# Designing a minibinder against a bacterial cytotoxin

Our target was a bacterial cytotoxin.

Target sequence: MQVRDRVKKTLRLLADNPHHPSLRMKKMEGTADIWEVWVSMDMRITFQIRSDVLVLRKVGKHDILKNP

Starting binder: MSDARLLAEAAIEVLRDLAEDPRYRGRLFVVLAYDPERDAVGLAFLARSAEEAEEAGRRAARELGLPESALTEPVSVRGPEEIERLERILRERQ

Predicted structure:
Amino acid sequence: MQVRDRVKKTLRLLADNPHHPSLRMKKMEGTADIWEVWVSMDMRITFQIRSDVLVLRKVGKHDILKNP
Amino acid sequence: MSDARLLAEAAIEVLRDLAEDPRYRGRLFVVLAYDPERDAVGLAFLARSAEEAEEAGRRAARELGLPESALTEPVSVRGPEEIERLERILRERQ
Repeated sequence: MQVRDRVKKTLRLLADNPHHPSLRMKKMEGTADIWEVWVSMDMRITFQIRSDVLVLRKVGKHDILKNP
Repeated sequence: MSDARLLAEAAIEVLRDLAEDPRYRGRLFVVLAYDPERDAVGLAFLARSAEEAEEAGRRAARELGLPESALTEPVSVRGPEEIERLERILRERQ
């Protein structure tokens, strides 16, 4: 599966059900409102949730979590 | 392709699917902030009004250090025409 297709599937699942266990949604320690979800073993998306609006920030390998 | 462009492109494709979903019809307002030089995206989507999308997008751009010129105007996504508009904007910003 191409990386774009996996990111797309992750974003659709996030829109439909952010609590889906495969997302492994977790708030980033030391931030007020930045969250992470898993795209794959080595790929993450970071985002914020504001009044039910999703604010997408970054996608990439695990090291994006150093500067989410 | 940069990671930020990948994220923005995937998000636009999701919006294409959501525009056909009855749960989201008439409730998709989007502001895109994209800056390839910073490899950064601020994309507010799933907002229920233009005002909500604009506020979220402007705030995200500010927090990511993006200029206000990187923001689109709010787009009410209702079908392919709005999707094609977003895709054109992203393509033109390289």

Every structure and every change in binding that follows was computed, not measured.

## Step 1: L7Y

We began in the binder's first helix, where L7 packed against the target's L11, L56, K58 and V59. When L7Y was introduced, the predicted complex was far weaker. The tyrosine touched the target's V7 and V59 but lost leucine's other partners, so its rigid, polar-tipped ring probably fitted this largely hydrophobic patch poorly. The starting design remained the template, our best design so far.

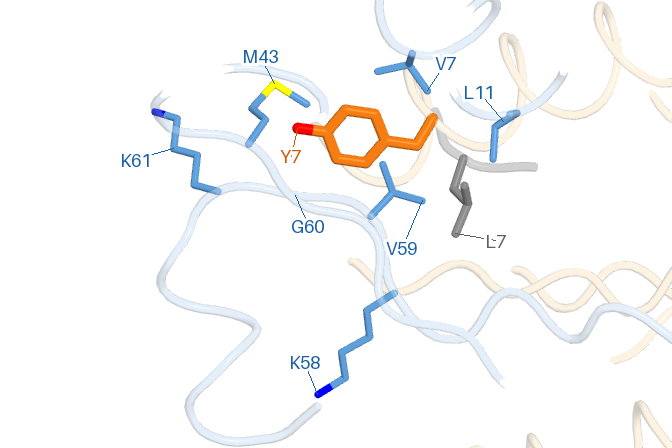
L7Y near the target's L11, K58 and V59, with the old side chain gray, the new one orange and target residues blue. Only one of the repeated predictions is pictured each time, with dashes for its possible hydrogen bonds; only those that persist from model to model count as bonds in the text.

## Step 2: D3S and R59A

The binder's D3 rested on the target's V59, while its R59, in the second helix, lay against the like-charged target R50. As long as D3S and R59A were included, the binder was predicted to track the template closely. Both smaller residues kept their packing partners. Removing the apparent charge clash brought no net benefit, and we kept neither substitution.

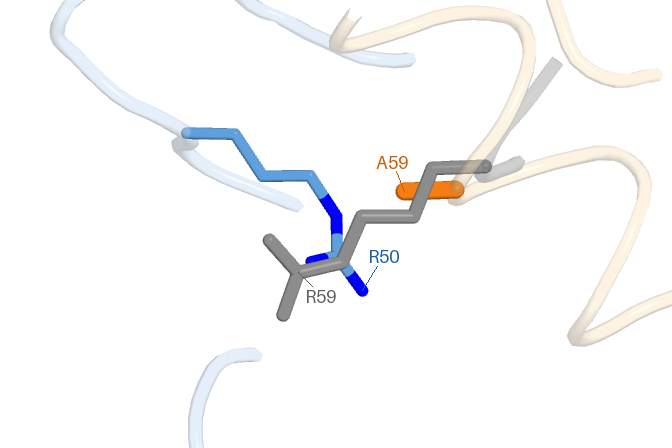
R59A beside the target's R50.

## Step 3: D3A

Next came D3A alone, again at the contact with the target's V59. Should it be adopted, the prediction ran, the target would be held about equally tightly. Alanine only grazed that valine, suggesting that aspartate's packing there had contributed little. The template stood.

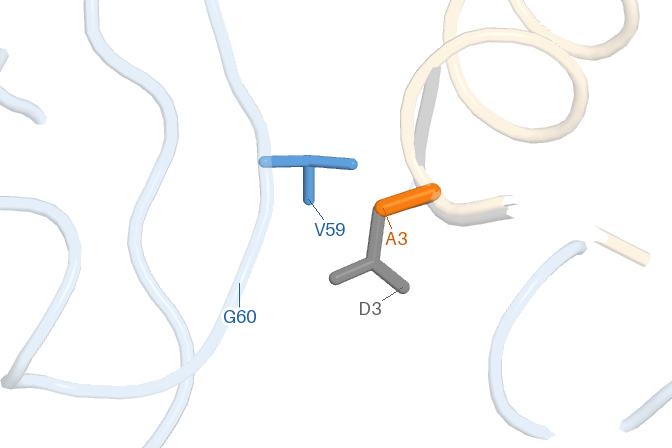
D3A near the target's V59 and G60.

## Step 4: L7Q

L7Q took us back to the leucine nestled among the target's L11, L56, K58 and V59. Note that this substitution was expected to weaken the complex. Glutamine still reached the target's L56 and V59, but not L11 or K8's counterpart on the strand, K58. The loss was milder than with tyrosine, and together they suggested that the site preferred leucine's compact, nonpolar shape. L7 stayed.

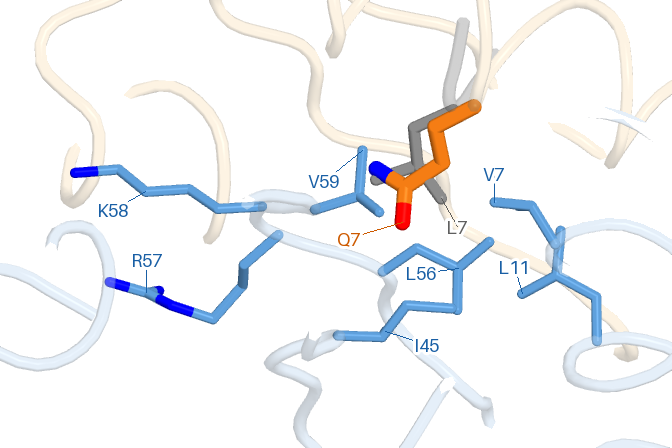
L7Q among the target's L11, L56, K58 and V59.

## Step 5: D17E and Y24L

On the binder's first helix, D17 formed a salt bridge with the target's K8; in the following loop, Y24 hydrogen-bonded to the target's D16 and A15 backbone. Once D17E and Y24L were in the sequence, predicted affinity was essentially unchanged. The longer glutamate bridged to both K8 and R12 of the target, while leucine found no lasting partner. Gains and losses may have cancelled, and we kept neither.

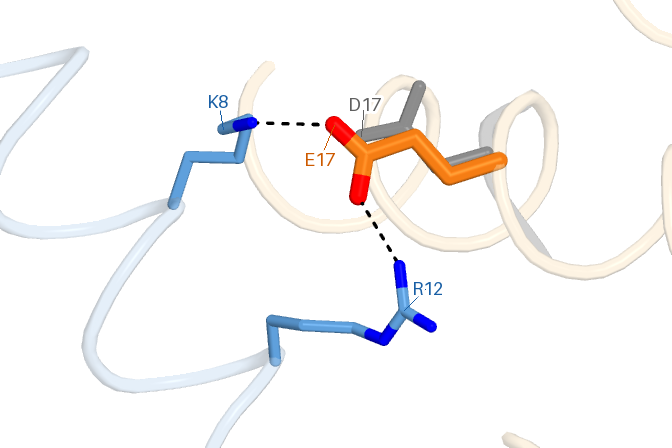
D17E with the target's K8 and R12.

## Step 6: A11V and F45P

The binder's A11 brushed the target's L11 and L56. Its F45, in the second strand, packed on the target's L54 and L56 and made a backbone hydrogen bond with L54. Owing to A11V and F45P, the modelled complex weakened drastically, and no reliable binding arrangement emerged. Proline lacks a backbone NH and could have disrupted strand pairing, though valine might also have crowded the interface. Both were dropped.

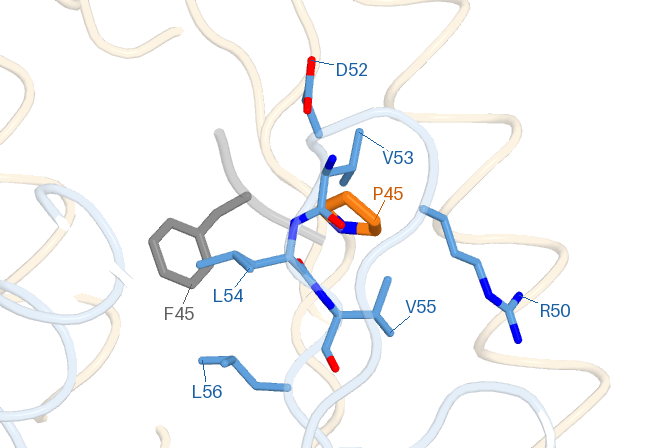
F45P, with the variant laid onto the earlier design's pose, beside the target's L54 and L56.

## Step 7: R23F

In the binder's loop, R23 paired with the target's D16 but also sat near the target's positive R12. When R23F was introduced, the predicted complex was about as tight as before. Phenylalanine made no persistent contact, so perhaps an attraction and a repulsion had disappeared together. We retained R23.

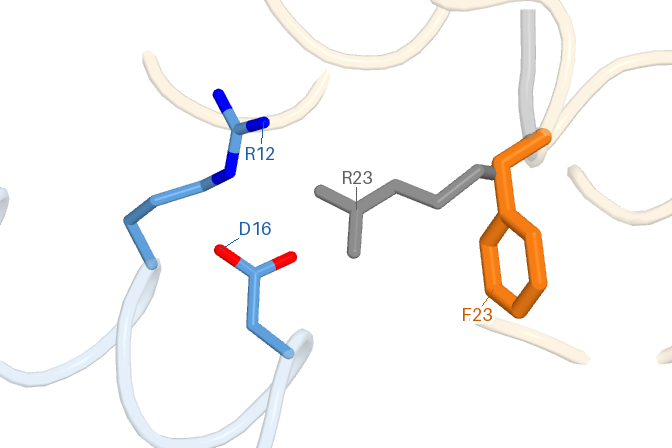
R23F near the target's R12 and D16.

## Step 8: S76A

S76, in another binder loop, had no regular contact with the target. With S76A included, the binder was expected to stay level with the template. Alanine made no such contact either, which probably explained the indifference. The template was unchanged.

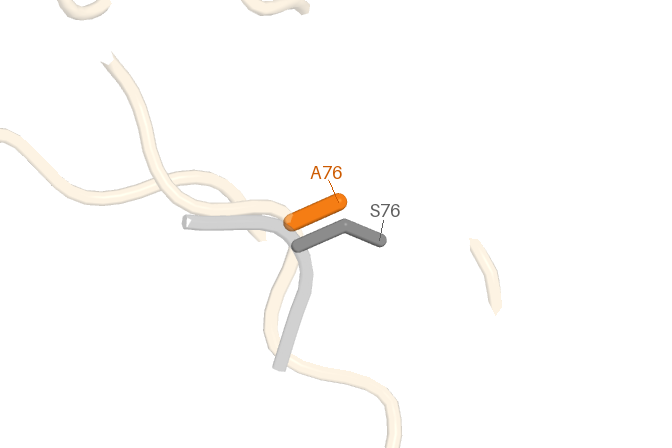
S76A, with no target residue close enough to draw.

## Step 9: L6Y and F45L

The binder's L6 leaned on the target's R4, and its F45 on the target's L54 and L56. Should L6Y and F45L be adopted, the target was predicted to be held far more weakly. Yet tyrosine packed on the target's V3 and R4 and hydrogen-bonded to R4's backbone, while leucine kept phenylalanine's partners. Although the binder's D17 and A47 lost contacts, the interface offered no clear explanation for so large a drop. We discarded the pair.

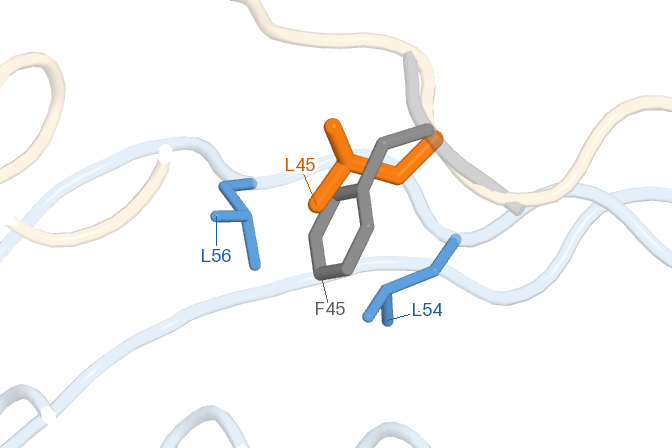
F45L against the target's L54 and L56.

## Step 10: G26D

G26 was a binder loop residue without a steady partner on the target. G26D, we should note, was expected to leave the complex much as it was. The aspartate found no partner either, so its charge presumably had little to act on. We did not keep it.

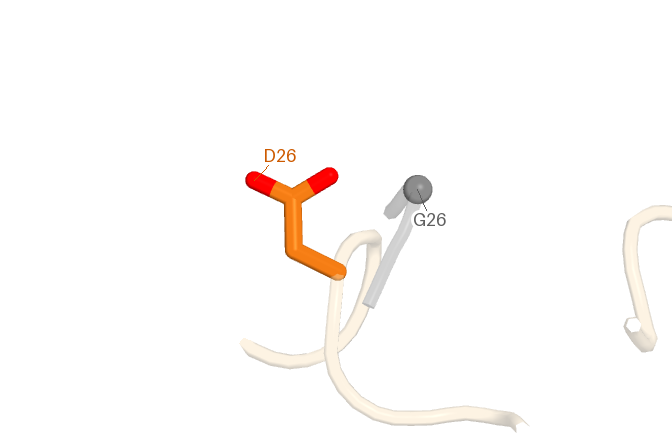
G26D, with no target residue within drawing range.

## Step 11: L6H and A44V

Here the binder's L6, packed on the target's R4, changed along with A44, a strand residue that skimmed the target's V53 and L54. Once L6H and A44V were in place, computed affinity was much lower. Histidine scarcely reached R4, and valine added only a glancing contact with the target's V55. Lost packing at binder position 6 was a plausible cause, but the pair could not be separated. The template stood.

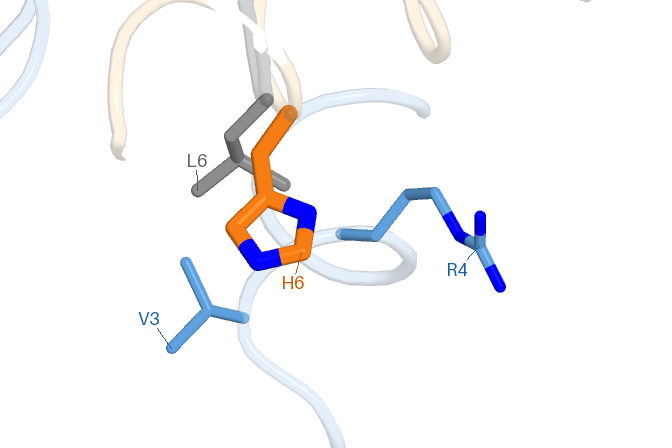
L6H near the target's V3 and R4.

## Step 12: A44L and A47K

On the binder's strand, A44 lightly touched the target's V53 and L54, and A47 packed on that same V53. Owing to A44L and A47K, the predicted complex weakened sharply. Leucine packed on V53 and lysine formed a salt bridge with the target's D52, but the binder shifted, and its L7 lost the target's L11. The added bulk may have displaced better contacts than it created. Neither was retained.

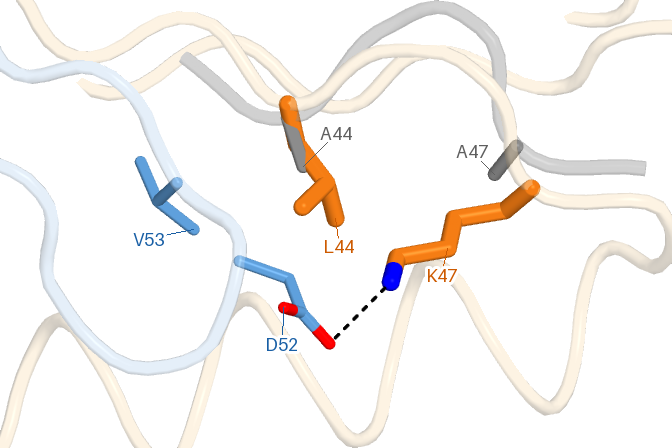
A44L and A47K by the target's D52 and V53, with the old binder laid onto the new pose.

## Step 13: A44W and F45H

Now we took the binder's A44, just touching the target's V53 and L54, together with F45, which lay on the target's L54 and L56. When A44W and F45H were introduced, the modelled complex was much weaker. The binder moved: tryptophan took over the target's L56 and the L54 backbone bond, also reaching L11, while histidine met the target's D52 and V53. The binder's L43 lost its backbone bond to L56, suggesting that the strand had slipped out of register. We dropped both.

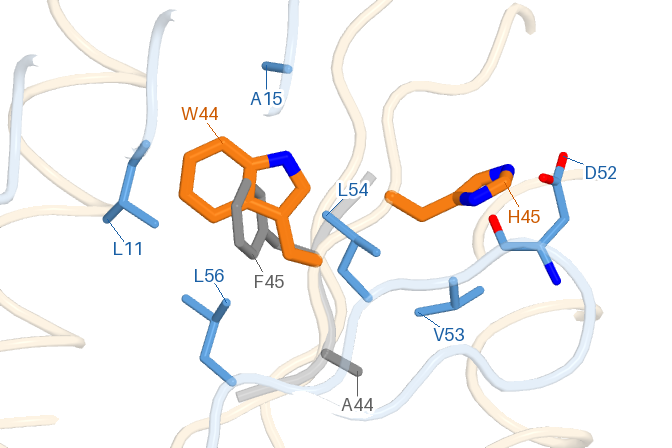
A44W and F45H among the target's L11, D52, V53, L54 and L56.

## Step 14: A11G and D21Q

The binder's A11 grazed the target's L11 and L56, while its loop residue D21 bridged to the target's R12 near the like-charged D16. As long as A11G and D21Q were present, predicted binding stayed close to the template's. Glycine remained in light contact and glutamine disengaged. The binder's D17 switched from the target's K8 to R12, and its E13 paired with K8, perhaps compensating. We kept the template.

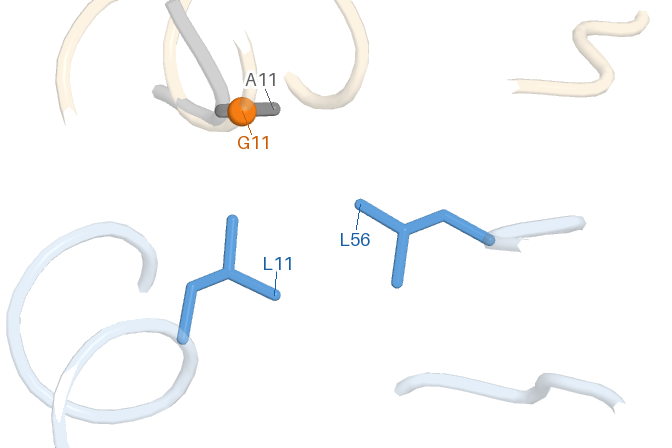
A11G near the target's L11 and L56.

## Step 15: D3R and A44V

We returned to the binder's D3, resting on the target's V59, and A44, skimming the target's V53 and L54. Were D3R and A44V adopted, the prediction said, the target would be held more tightly. Arginine packed on the target's V59 and G60 and formed a salt bridge with its D63, which neither serine nor alanine had done. Valine, a good strand former, lightly touched the target's V53, L54 and V55. Either could have helped, and the pair became the new template. Valine's presence here also pointed suspicion for step 11 toward L6H.

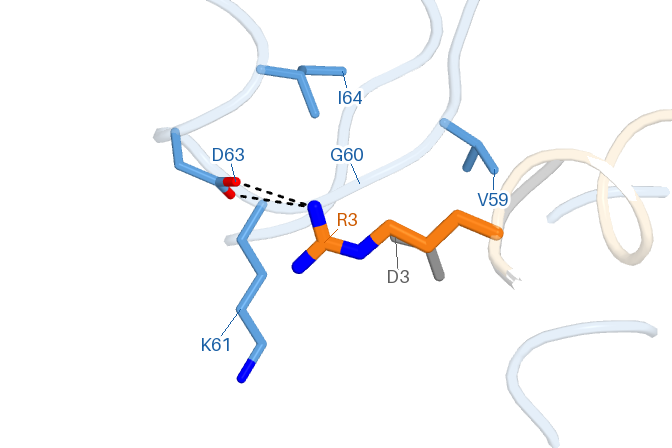
D3R with the target's V59, G60 and D63.

## Step 16: A60V

In the binder's second helix, A60 only just reached the target's V55. Notice that A60V was expected to strengthen the complex. Valine packed properly against V55, its extra methyl groups probably filling a small hydrophobic gap. We carried it into the template.

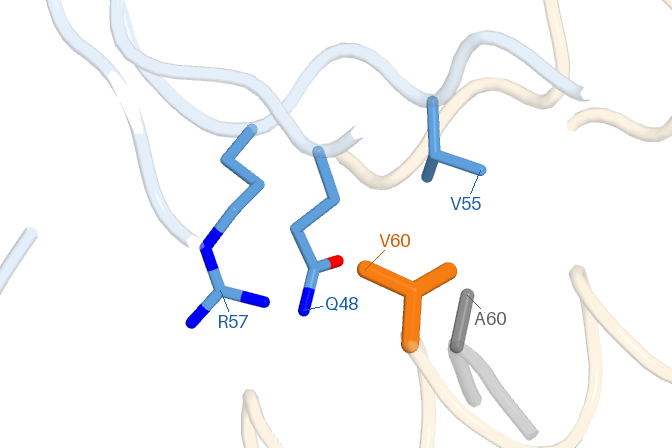
A60V beside the target's Q48, V55 and R57.

## Step 17: V75I

The binder's V75 sat in a loop with no sustained target contact. Once V75I was in the sequence, predicted affinity was about the same. Isoleucine also stayed clear, so the extra carbon apparently had nothing on the target to pack against. V75 remained.

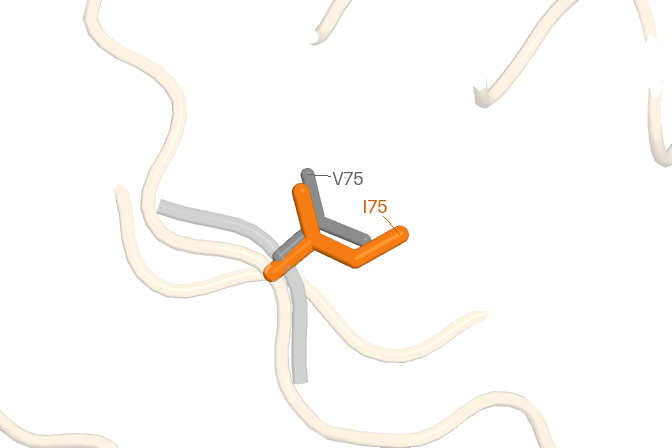
V75I, with no target residue near enough to show.

## Step 18: L43I

The binder's strand residue L43 packed on the target's L56 and hydrogen-bonded to its backbone. With L43I, the modelled complex stayed about as strong as before. Isoleucine preserved both interactions, suggesting that either branching pattern suited this spot. We left the template alone.

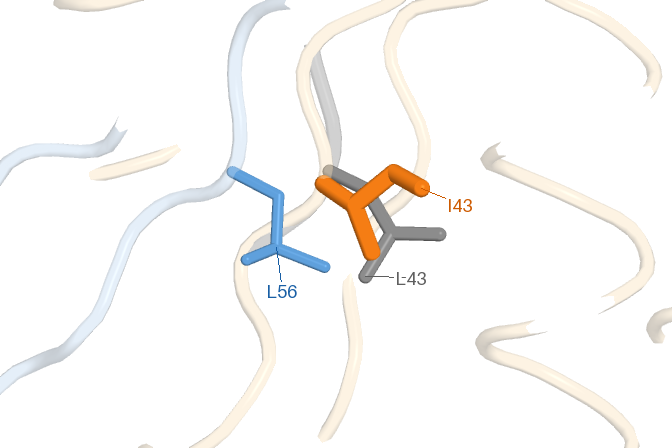
L43I against the target's L56.

## Step 19: L46S

Along the same binder strand, L46 packed on the target's A15 and L54 and made a backbone hydrogen bond with L54. When L46S was introduced, the predicted complex was weaker. Serine lost those contacts and merely brushed the target's D52 and V53. It was probably too small and polar to anchor this end of the strand, so we retained leucine.

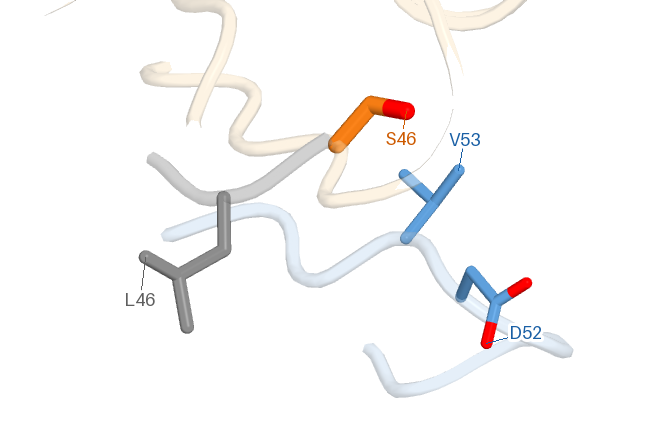
L46S near the target's D52 and V53, with the old binder laid onto the new pose.

## What this target wanted

The best design came from step 16 and carried D3R, A44V and A60V. It was predicted to bind better than the start, with a confidently modelled interface.

Final binder: MSRARLLAEAAIEVLRDLAEDPRYRGRLFVVLAYDPERDAVGLVFLARSAEEAEEAGRRVARELGLPESALTEPVSVRGPEEIERLERILRERQ

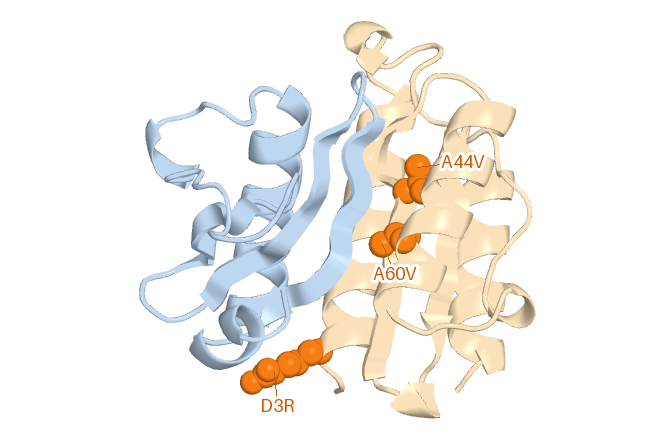
The final complex, with the target pale blue, the binder pale orange and side chains differing from the start as orange spheres.

So what did the predictions favor? At the center, they favored nonpolar side chains, L7, L43, F45 and L46 of the binder, covering the target's L11, A15, L54, L56 and V59, with the binder's strand hydrogen-bonded to the backbone of the target's L54 and L56. Isoleucine served equally at binder position 43. Around that core, they favored valine at 60 against the target's V55 and, as a pair, valine at 44 with arginine at 3, the latter reaching the target's D63.

Acidic binder residues faced the target's R4, K8 and R12, but the substitutions tried at 17, 21, 23 and 24 made little predicted difference, as did those away from the interface. The predictions disfavored tyrosine or glutamine at binder position 7 and serine at 46. They also argued against replacing L6 or F45, or putting bulky residues at 44, although those changes were only tried in pairs.